The starting design is a 118-residue nanobody that sits across a group of strands on the large ribosomal subunit protein uL24 from a Legionellales bacterium, reaching them with all three CDRs. All poses and outcomes here are computed by structure prediction, and none has been measured.

Target sequence, possibly one domain of the protein: MAMNKIQKSDTVVVLAGKEKGKTGVVQKLDGDYAVVEGLNMLTHYVKRDQQRGTEGALKKMEAPIHLSNLAYYDTKEKKPVKIGFKVLSDGAKIRYNKRTKKEVGK

Starting nanobody: QVKLEESGGGLVQAGGSLRLSCAASGSTSFLGIMGWFRQAPGKEREFVADIRLLSGTTYYADSVKGRFTIYRDNYKNTVYLQMNSLKPEDTAVYYCNAFDLLSRRHYWGQGTQVTVSS

Backbone model:
């Protein structure tokens, strides 16, 4: 039973690459990718119509980051955490910090 | 792959209003920008307006600023262009454009005709 370790509104840390060690809040998640606030910034130009000389400011947007490069970040302990899953008696599935045994994402 | 469907074009007298719609379907989760371009006969395609889908930030060409308003419906992946105080110079085929942040590709609709008669 596959449940995502990382969910919308989680704080995450980047595990590899140019942004390694930086943290941010997940804004959007779909499939194997997440958009994280302030991370993986892409500068976008409207290329074909830039001969029109139009809008002035560069458009910076967060590009998606593959989930394999992210870990849940515990903001109180200031550490990445390993996530476990369990099913509660009412059938609800929760995520928990494997080290502290406390539920995460609440 | 993203499919864009425009609607709302038509014939209107100068000073009138129209609202264009562009609905995105398919793999839309990481679209970053949606907007509108237009092309009049014998002219190059030009930027009209766009909106950053996450932040809601908008940009307008100088020729339409103050007359056109772009906005979005987050639930339907739909962007609208409210066009007020229309002029004969606004006559063109209007094309919806979307930029996908994951694939880094632009997608285009087939266009909708707007004709402003004097």
């Amino acid at each position: 039973m596959a449940m995502n370790k990382i969910q919308k509104s989680d704080t995450v840390v980047v595990l590899a690459g140019k942004e390694k060690g930086k943290t941010g809040v997940v804004q959007k998640l779909d499939g194997d990718y997440a958009v994280v606030e302030g991370l993986n910034m892409l500068t976008h130009y409207v290329k074909r119509d830039q001969q029109r000389g139009t809008e002035g400011a560069l458009k910076k947007m967060e590009a998606p980051i593959h989930l394999s490069n992210l870990a849940y970040y515990d903001t109180k302990e200031k550490k990445p955490v390993k996530i476990g899953f369990k099913v509660l008696s009412d059938g609800a599935k929760i995520r928990y910090n494997k080290r502290t045994k406390k539920e995460v994402g609440k | 792959q993203v499919k864009l469907e425009e609607s709302g074009g038509g014939l209107v007298q100068a000073g009138g209003s129209l609202r264009l719609s562009c609905a995105a379907s398919g793999s839309t989760s990481f679209l970053g920008i949606m907007g509108w371009f237009r092309q009049a006969p014998g002219k190059e395609r030009e930027f009209v307006a766009d909106i950053r889908l996450l932040s809601g930030t908008t940009y307008y060409a100088d020729s339409v600023k103050g007359r056109f308003t772009i906005y979005r419906d987050n639930y339907k992946n739909t962007v609208y262009l409210q066009m007020n105080s229309l002029k004969p110079e606004d006559t063109a085929v209007y094309y919806c454009n979307a930029f996908d942040l994951l694939s880094r590709r632009h997608y285009w609709g087939q266009g909708t005709q707007v004709t402003v008669s004097s």

Residues are numbered sequentially along each chain, not by an antibody scheme. The binder's F30 and L102 rest against the target's Y33 and P64, while its I33, F99, L101 and R104 cover a patch formed by target L42, H44 and M61. Polar links run from binder S29 to target K28 and D30, from binder D50 to target K59, and from binder R52 to the backbone of target K60. Each trial swaps binder residues in the running best, which is initially this design.

In trial 1, G32→I underperforms by a wide margin in silico. The CDR1 glycine only grazes target M61, and with isoleucine the nanobody can no longer be placed reliably. A branched side chain may lack room here, or the loop may need a backbone shape that glycine adopts more easily.

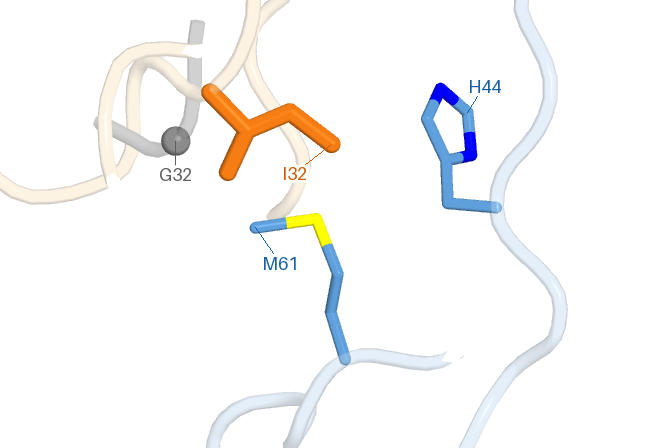
G32→I is shown near target H44 and M61, with the old side chain in gray, the new one in orange and target residues in blue. Each close-up shows one of several predicted models, with close polar atoms joined by dashes; the text counts only contacts that most of the models share.

Trial 2, F30→Y, ranks far worse. This CDR1 phenylalanine nestles among target D30, Y33, V35 and P64, whereas the tyrosine variant has no dependable pose. The only addition is a hydroxyl, which suggests that this largely nonpolar site has little space or no suitable partner for it.

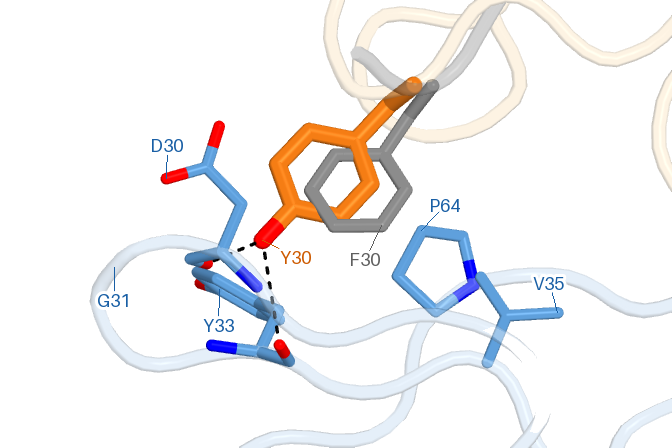
F30→Y is shown with target D30, G31, Y33, V35 and P64.

L101→Y, in trial 3, is a large predicted loss. The leucine in CDR3 lies against target M61, a flexible hydrophobic partner. With tyrosine the binding position becomes uncertain, perhaps because the rigid ring is too bulky for the space.

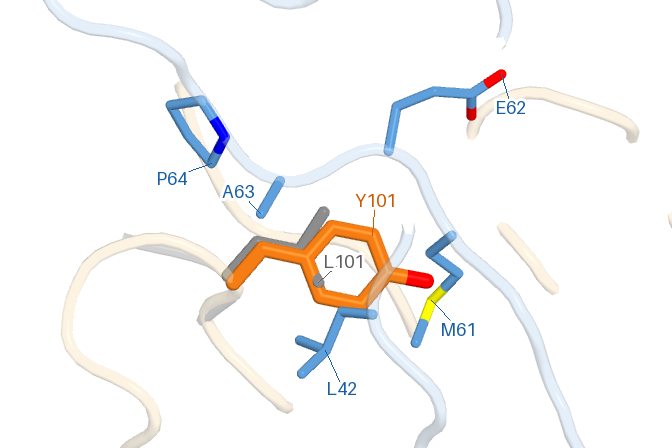
L101→Y, laid onto the earlier design's pose, is shown with target L42, M61, E62, A63 and P64.

Trial 4 tests F30→H, which is expected to be a much weaker binder. Histidine keeps a flat ring, but a smaller and more polar one, and the model finds no convincing placement. It probably substitutes poorly for phenylalanine against target Y33, V35 and P64.

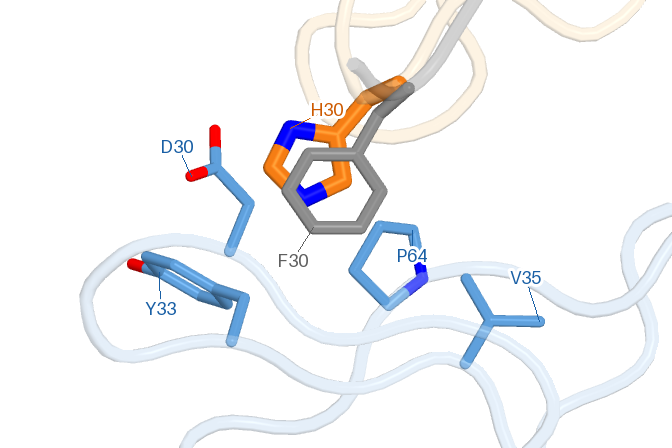
F30→H, laid onto the earlier design's pose, is shown with target D30, Y33, V35 and P64.

With F30→M, trial 5 ranks worse. Methionine is hydrophobic but lacks the flat face that phenylalanine presents to target Y33 and P64, and the pose is again unresolved. The drop is milder than with tyrosine or histidine, consistent with a site that values both nonpolar character and shape.

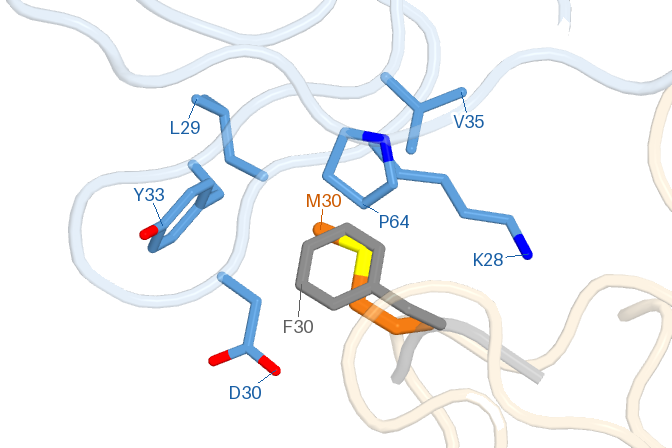
F30→M is shown with target K28, L29, D30, Y33, V35 and P64.

Trial 6 combines F30→W/L102→E and underperforms badly in silico. Both original residues touch target Y33 and P64, and the variant cannot be positioned with confidence. Tryptophan may crowd this surface and glutamate brings charge to it, but their effects cannot be separated.

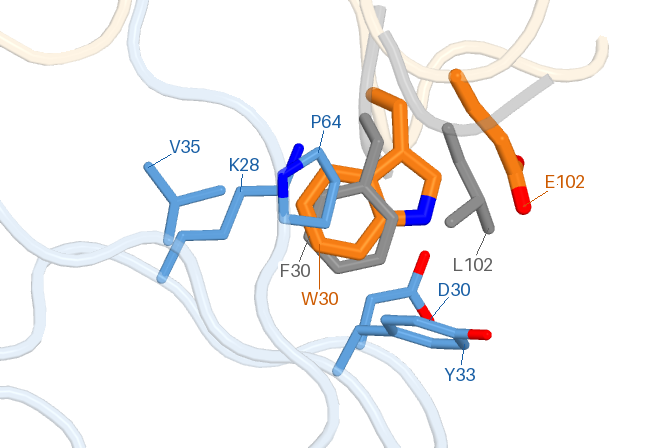
F30→W/L102→E is shown with target K28, D30, Y33, V35 and P64.

For L101→V in trial 7, the result is a predicted loss. Valine is shorter than the leucine that meets target M61, and it branches closer to the backbone. It may not reach as well in this setting, although the pose is too uncertain to tell.

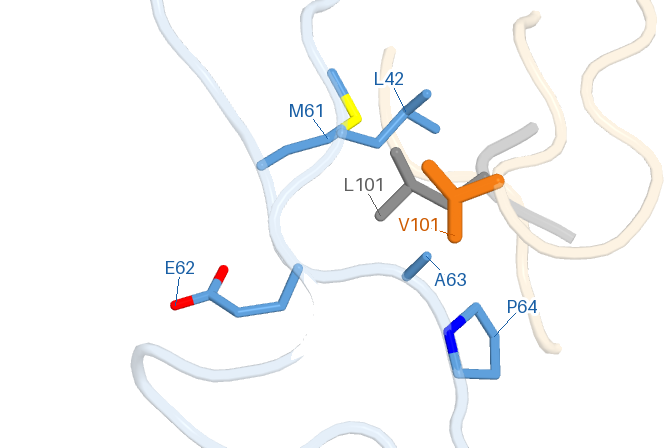
L101→V is shown with target L42, M61, E62, A63 and P64.

Trial 8, L54→F, ranks worse. The CDR2 leucine just brushes target Q27 and V35, and a larger ring could in principle fill the gap. Instead the model loses confidence in the complex, for reasons these slight contacts do not reveal.

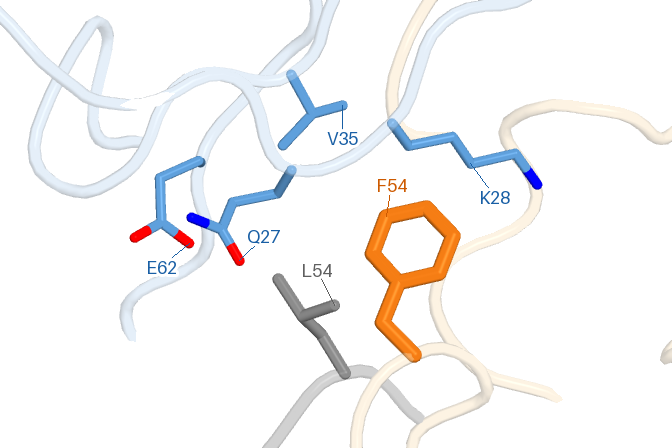
L54→F is shown with target Q27, K28, V35 and E62.

In trial 9, I33→L/L101→T outperforms the starting design in silico and becomes the running best. As the nanobody resettles, its CDR1 position 33 keeps target M61 but lets go of H44, and its T101 touches target L42 as well as M61. Threonine is about the size of valine, which ranked worse, so size alone is an unlikely explanation. Its hydroxyl, the accompanying leucine or the two together may be responsible.

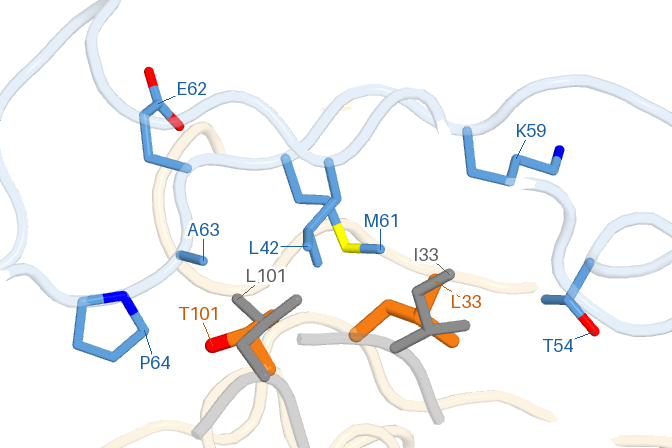
I33→L/L101→T is shown with target L42, T54, K59, M61, E62, A63 and P64.

Trial 10 introduces S29→E, expected to be a weaker binder than the running best. The CDR1 serine hydrogen-bonds to target D30 and makes a backbone hydrogen bond with target K28. Glutamate leaves the placement in doubt, plausibly because it brings a negative charge toward the target's aspartate.

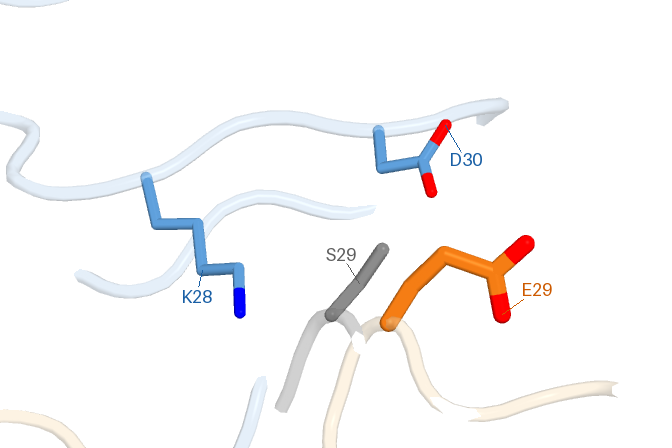
S29→E is shown with target K28 and D30.

H106→D, in trial 11, is a predicted gain and is carried forward. The CDR3 histidine leans on target V46, whereas the aspartate sits against target H44 and hydrogen-bonds to it. The binder also repositions: its framework F37 meets target V46, its L33 reaches target K59, and its D50 regains the salt bridge to that lysine. A short carboxylate is a good acceptor for a histidine, though the benefit may come equally from the wider rearrangement.

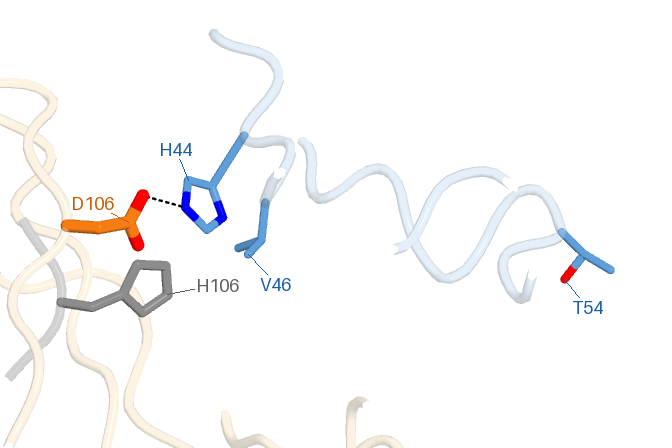
H106→D is shown with target H44, V46 and T54.

Trial 12, L33→R, ranks about level with the running best, so leucine stays. In the current pose the leucine touches target H44, K59 and M61. Arginine keeps M61 and hydrogen-bonds to H44 but gives up K59, apparently an even trade of nonpolar contact for a polar one.

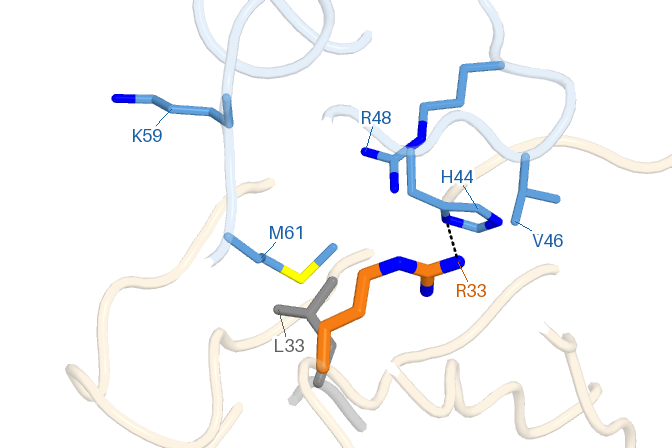
L33→R is shown with target H44, V46, R48, K59 and M61.

A swap of F30→P in trial 13 brings a large predicted loss. Proline removes the aromatic ring that spans target D30, Y33, V35 and P64, and it also constrains the CDR1 backbone. Either could explain why no credible pose emerges.

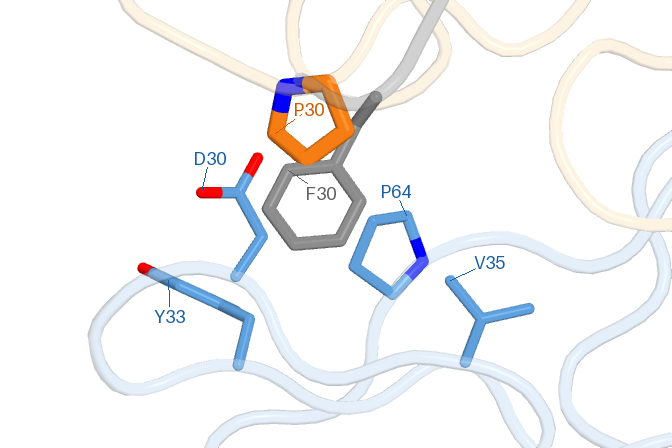
F30→P is shown with target D30, Y33, V35 and P64.

Trial 14 pairs G32→A/L102→R and underperforms in silico. The alanine makes fuller contact with target M61, the arginine retains leucine's partners, target Y33 and P64, and binder T101 picks up target L42 and A63. These contacts do not explain the decline. Charge on a hydrophobic patch or strain from replacing glycine could contribute, but neither swap is tested alone.

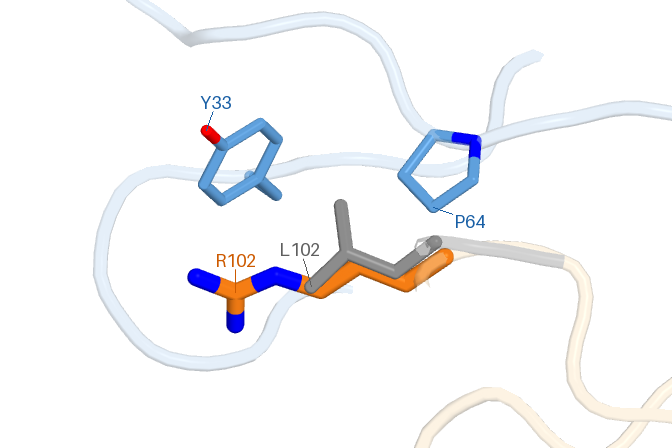
L102→R is shown with target Y33 and P64.

In trial 15, S29→G/T101→F ranks far worse, and the complex is poorly defined. Glycine removes the hydroxyl available to target D30, while phenylalanine puts a ring where threonine meets target M61. The result echoes tyrosine at binder position 101, although either swap could be the cause here.

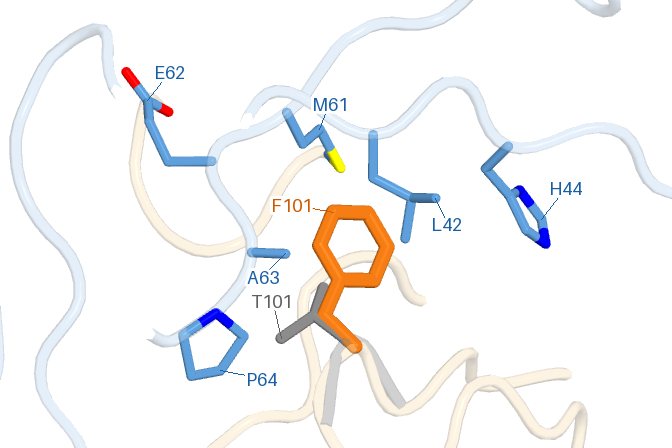
T101→F is shown with target L42, H44, M61, E62, A63 and P64.

S29→Y/R104→Q, in trial 16, is expected to be a weaker binder. Tyrosine keeps the backbone bond to target K28, lies along target K28, L29 and D30, and hydrogen-bonds to the backbone of L29, but serine's bond to D30 is gone. In CDR3, glutamine touches target L42 as arginine does, and binder L54 gains target K28. The lost bond or the lost positive charge may outweigh the added contact.

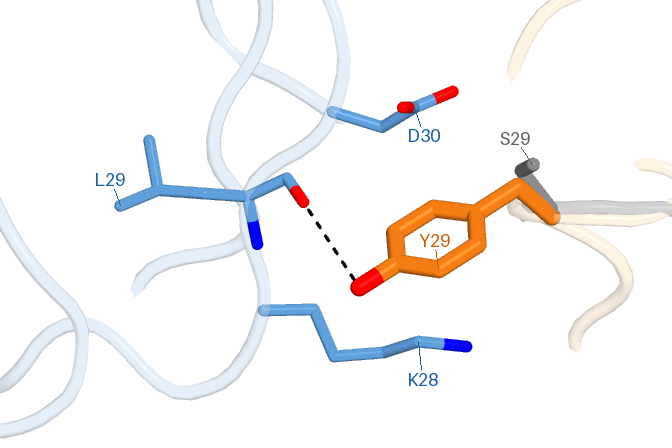
S29→Y is shown with target K28, L29 and D30.

Trial 17, S29→D, is a predicted loss. The backbone bond to target K28 survives, but the hydrogen bond to target D30 gives way to two carboxylates in close proximity. Repulsion is the likely cost, in line with the result for glutamate.

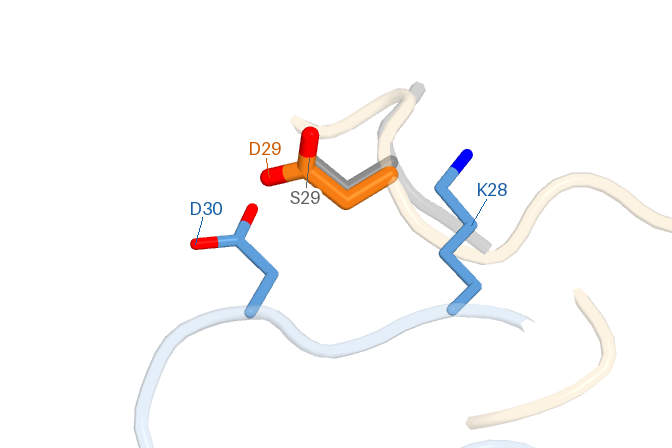
S29→D is shown with target K28 and D30.

With R52→Q, trial 18 ranks better and becomes the running best. The CDR2 arginine hydrogen-bonds to the backbone of target K60, while glutamine only skims target K59, K60 and M61. The nanobody moves, bringing its F47 against target V46 and R48 and its Y59 against R48. Binder L33 leaves target K59 and M61, and binder W108 leaves target V46. Removing a long, positive side chain near the target's lysines may allow a seating that is worth more than the lost bond.

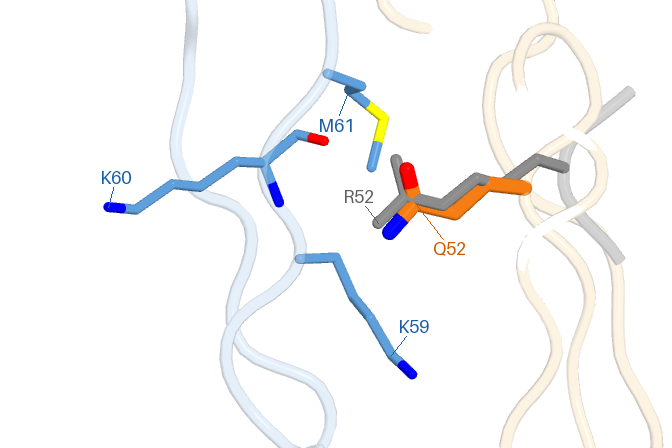
R52→Q is shown with target K59, K60 and M61.

Trial 19 tests G32→D/Q52→W, which underperforms heavily in silico. Both original residues make only glancing contact near target M61, and the variant has no trustworthy pose. Added charge at binder position 32 or added bulk at 52 could be responsible.

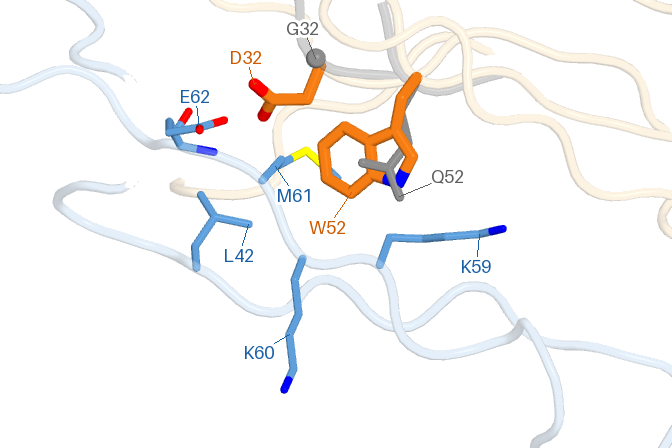
G32→D/Q52→W, laid onto the earlier design's pose, is shown with target L42, K59, K60, M61 and E62.

The best design overall is that of trial 18, carrying I33→L/R52→Q/L101→T/H106→D. It ranks far better than the starting design, and its interface is predicted with confidence.

Final nanobody: QVKLEESGGGLVQAGGSLRLSCAASGSTSFLGLMGWFRQAPGKEREFVADIQLLSGTTYYADSVKGRFTIYRDNYKNTVYLQMNSLKPEDTAVYYCNAFDTLSRRDYWGQGTQVTVSS

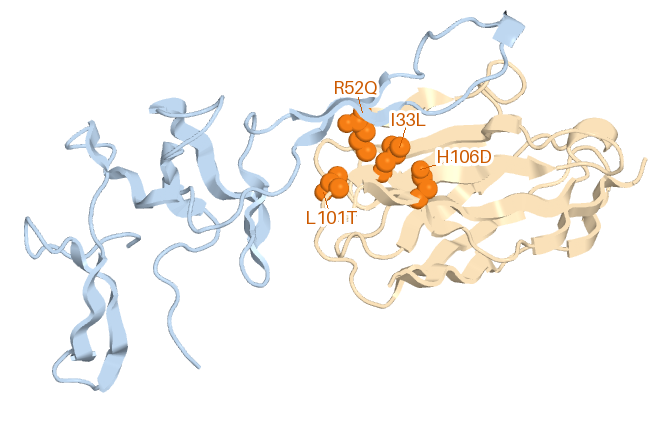
The whole final complex is shown with the target in pale blue, the binder in pale orange and the side chains that differ from the start as orange spheres.

On this target, the predictions favor a hydrophobic anchor against Y33, V35 and P64. Phenylalanine at binder position 30 outranks every alternative tried, with L102 alongside it. Next to this anchor, they favor a small, neutral hydrogen-bond donor for target D30, as binder S29 provides. The target's L42, H44 and M61 patch is covered by binder F99, T101 and R104, with the threonine supported only in combination with L33.

Toward the target's basic side, the predictions favor neutral or acidic partners. Binder D50 pairs with target K59, binder D62 pairs with target R52, and glutamine outranks arginine at binder position 52. Binder F37 and F47 cover target V46, while binder F47 and Y59 flank target R48, the tyrosine also bonding to the backbone of target E55. Aspartate is preferred to histidine at binder position 106, although its bond to target H44 is not among the final contacts. Of the swaps retained, only T101 is prominent in the final interface, so the others may act mainly through how the nanobody sits.

The predictions disfavor acidic residues facing target D30, any tested replacement of binder F30, and aromatic rings at binder positions 54 and 101. Every variant replacing binder G32 or L102 also ranks worse, though most of these carry a second swap.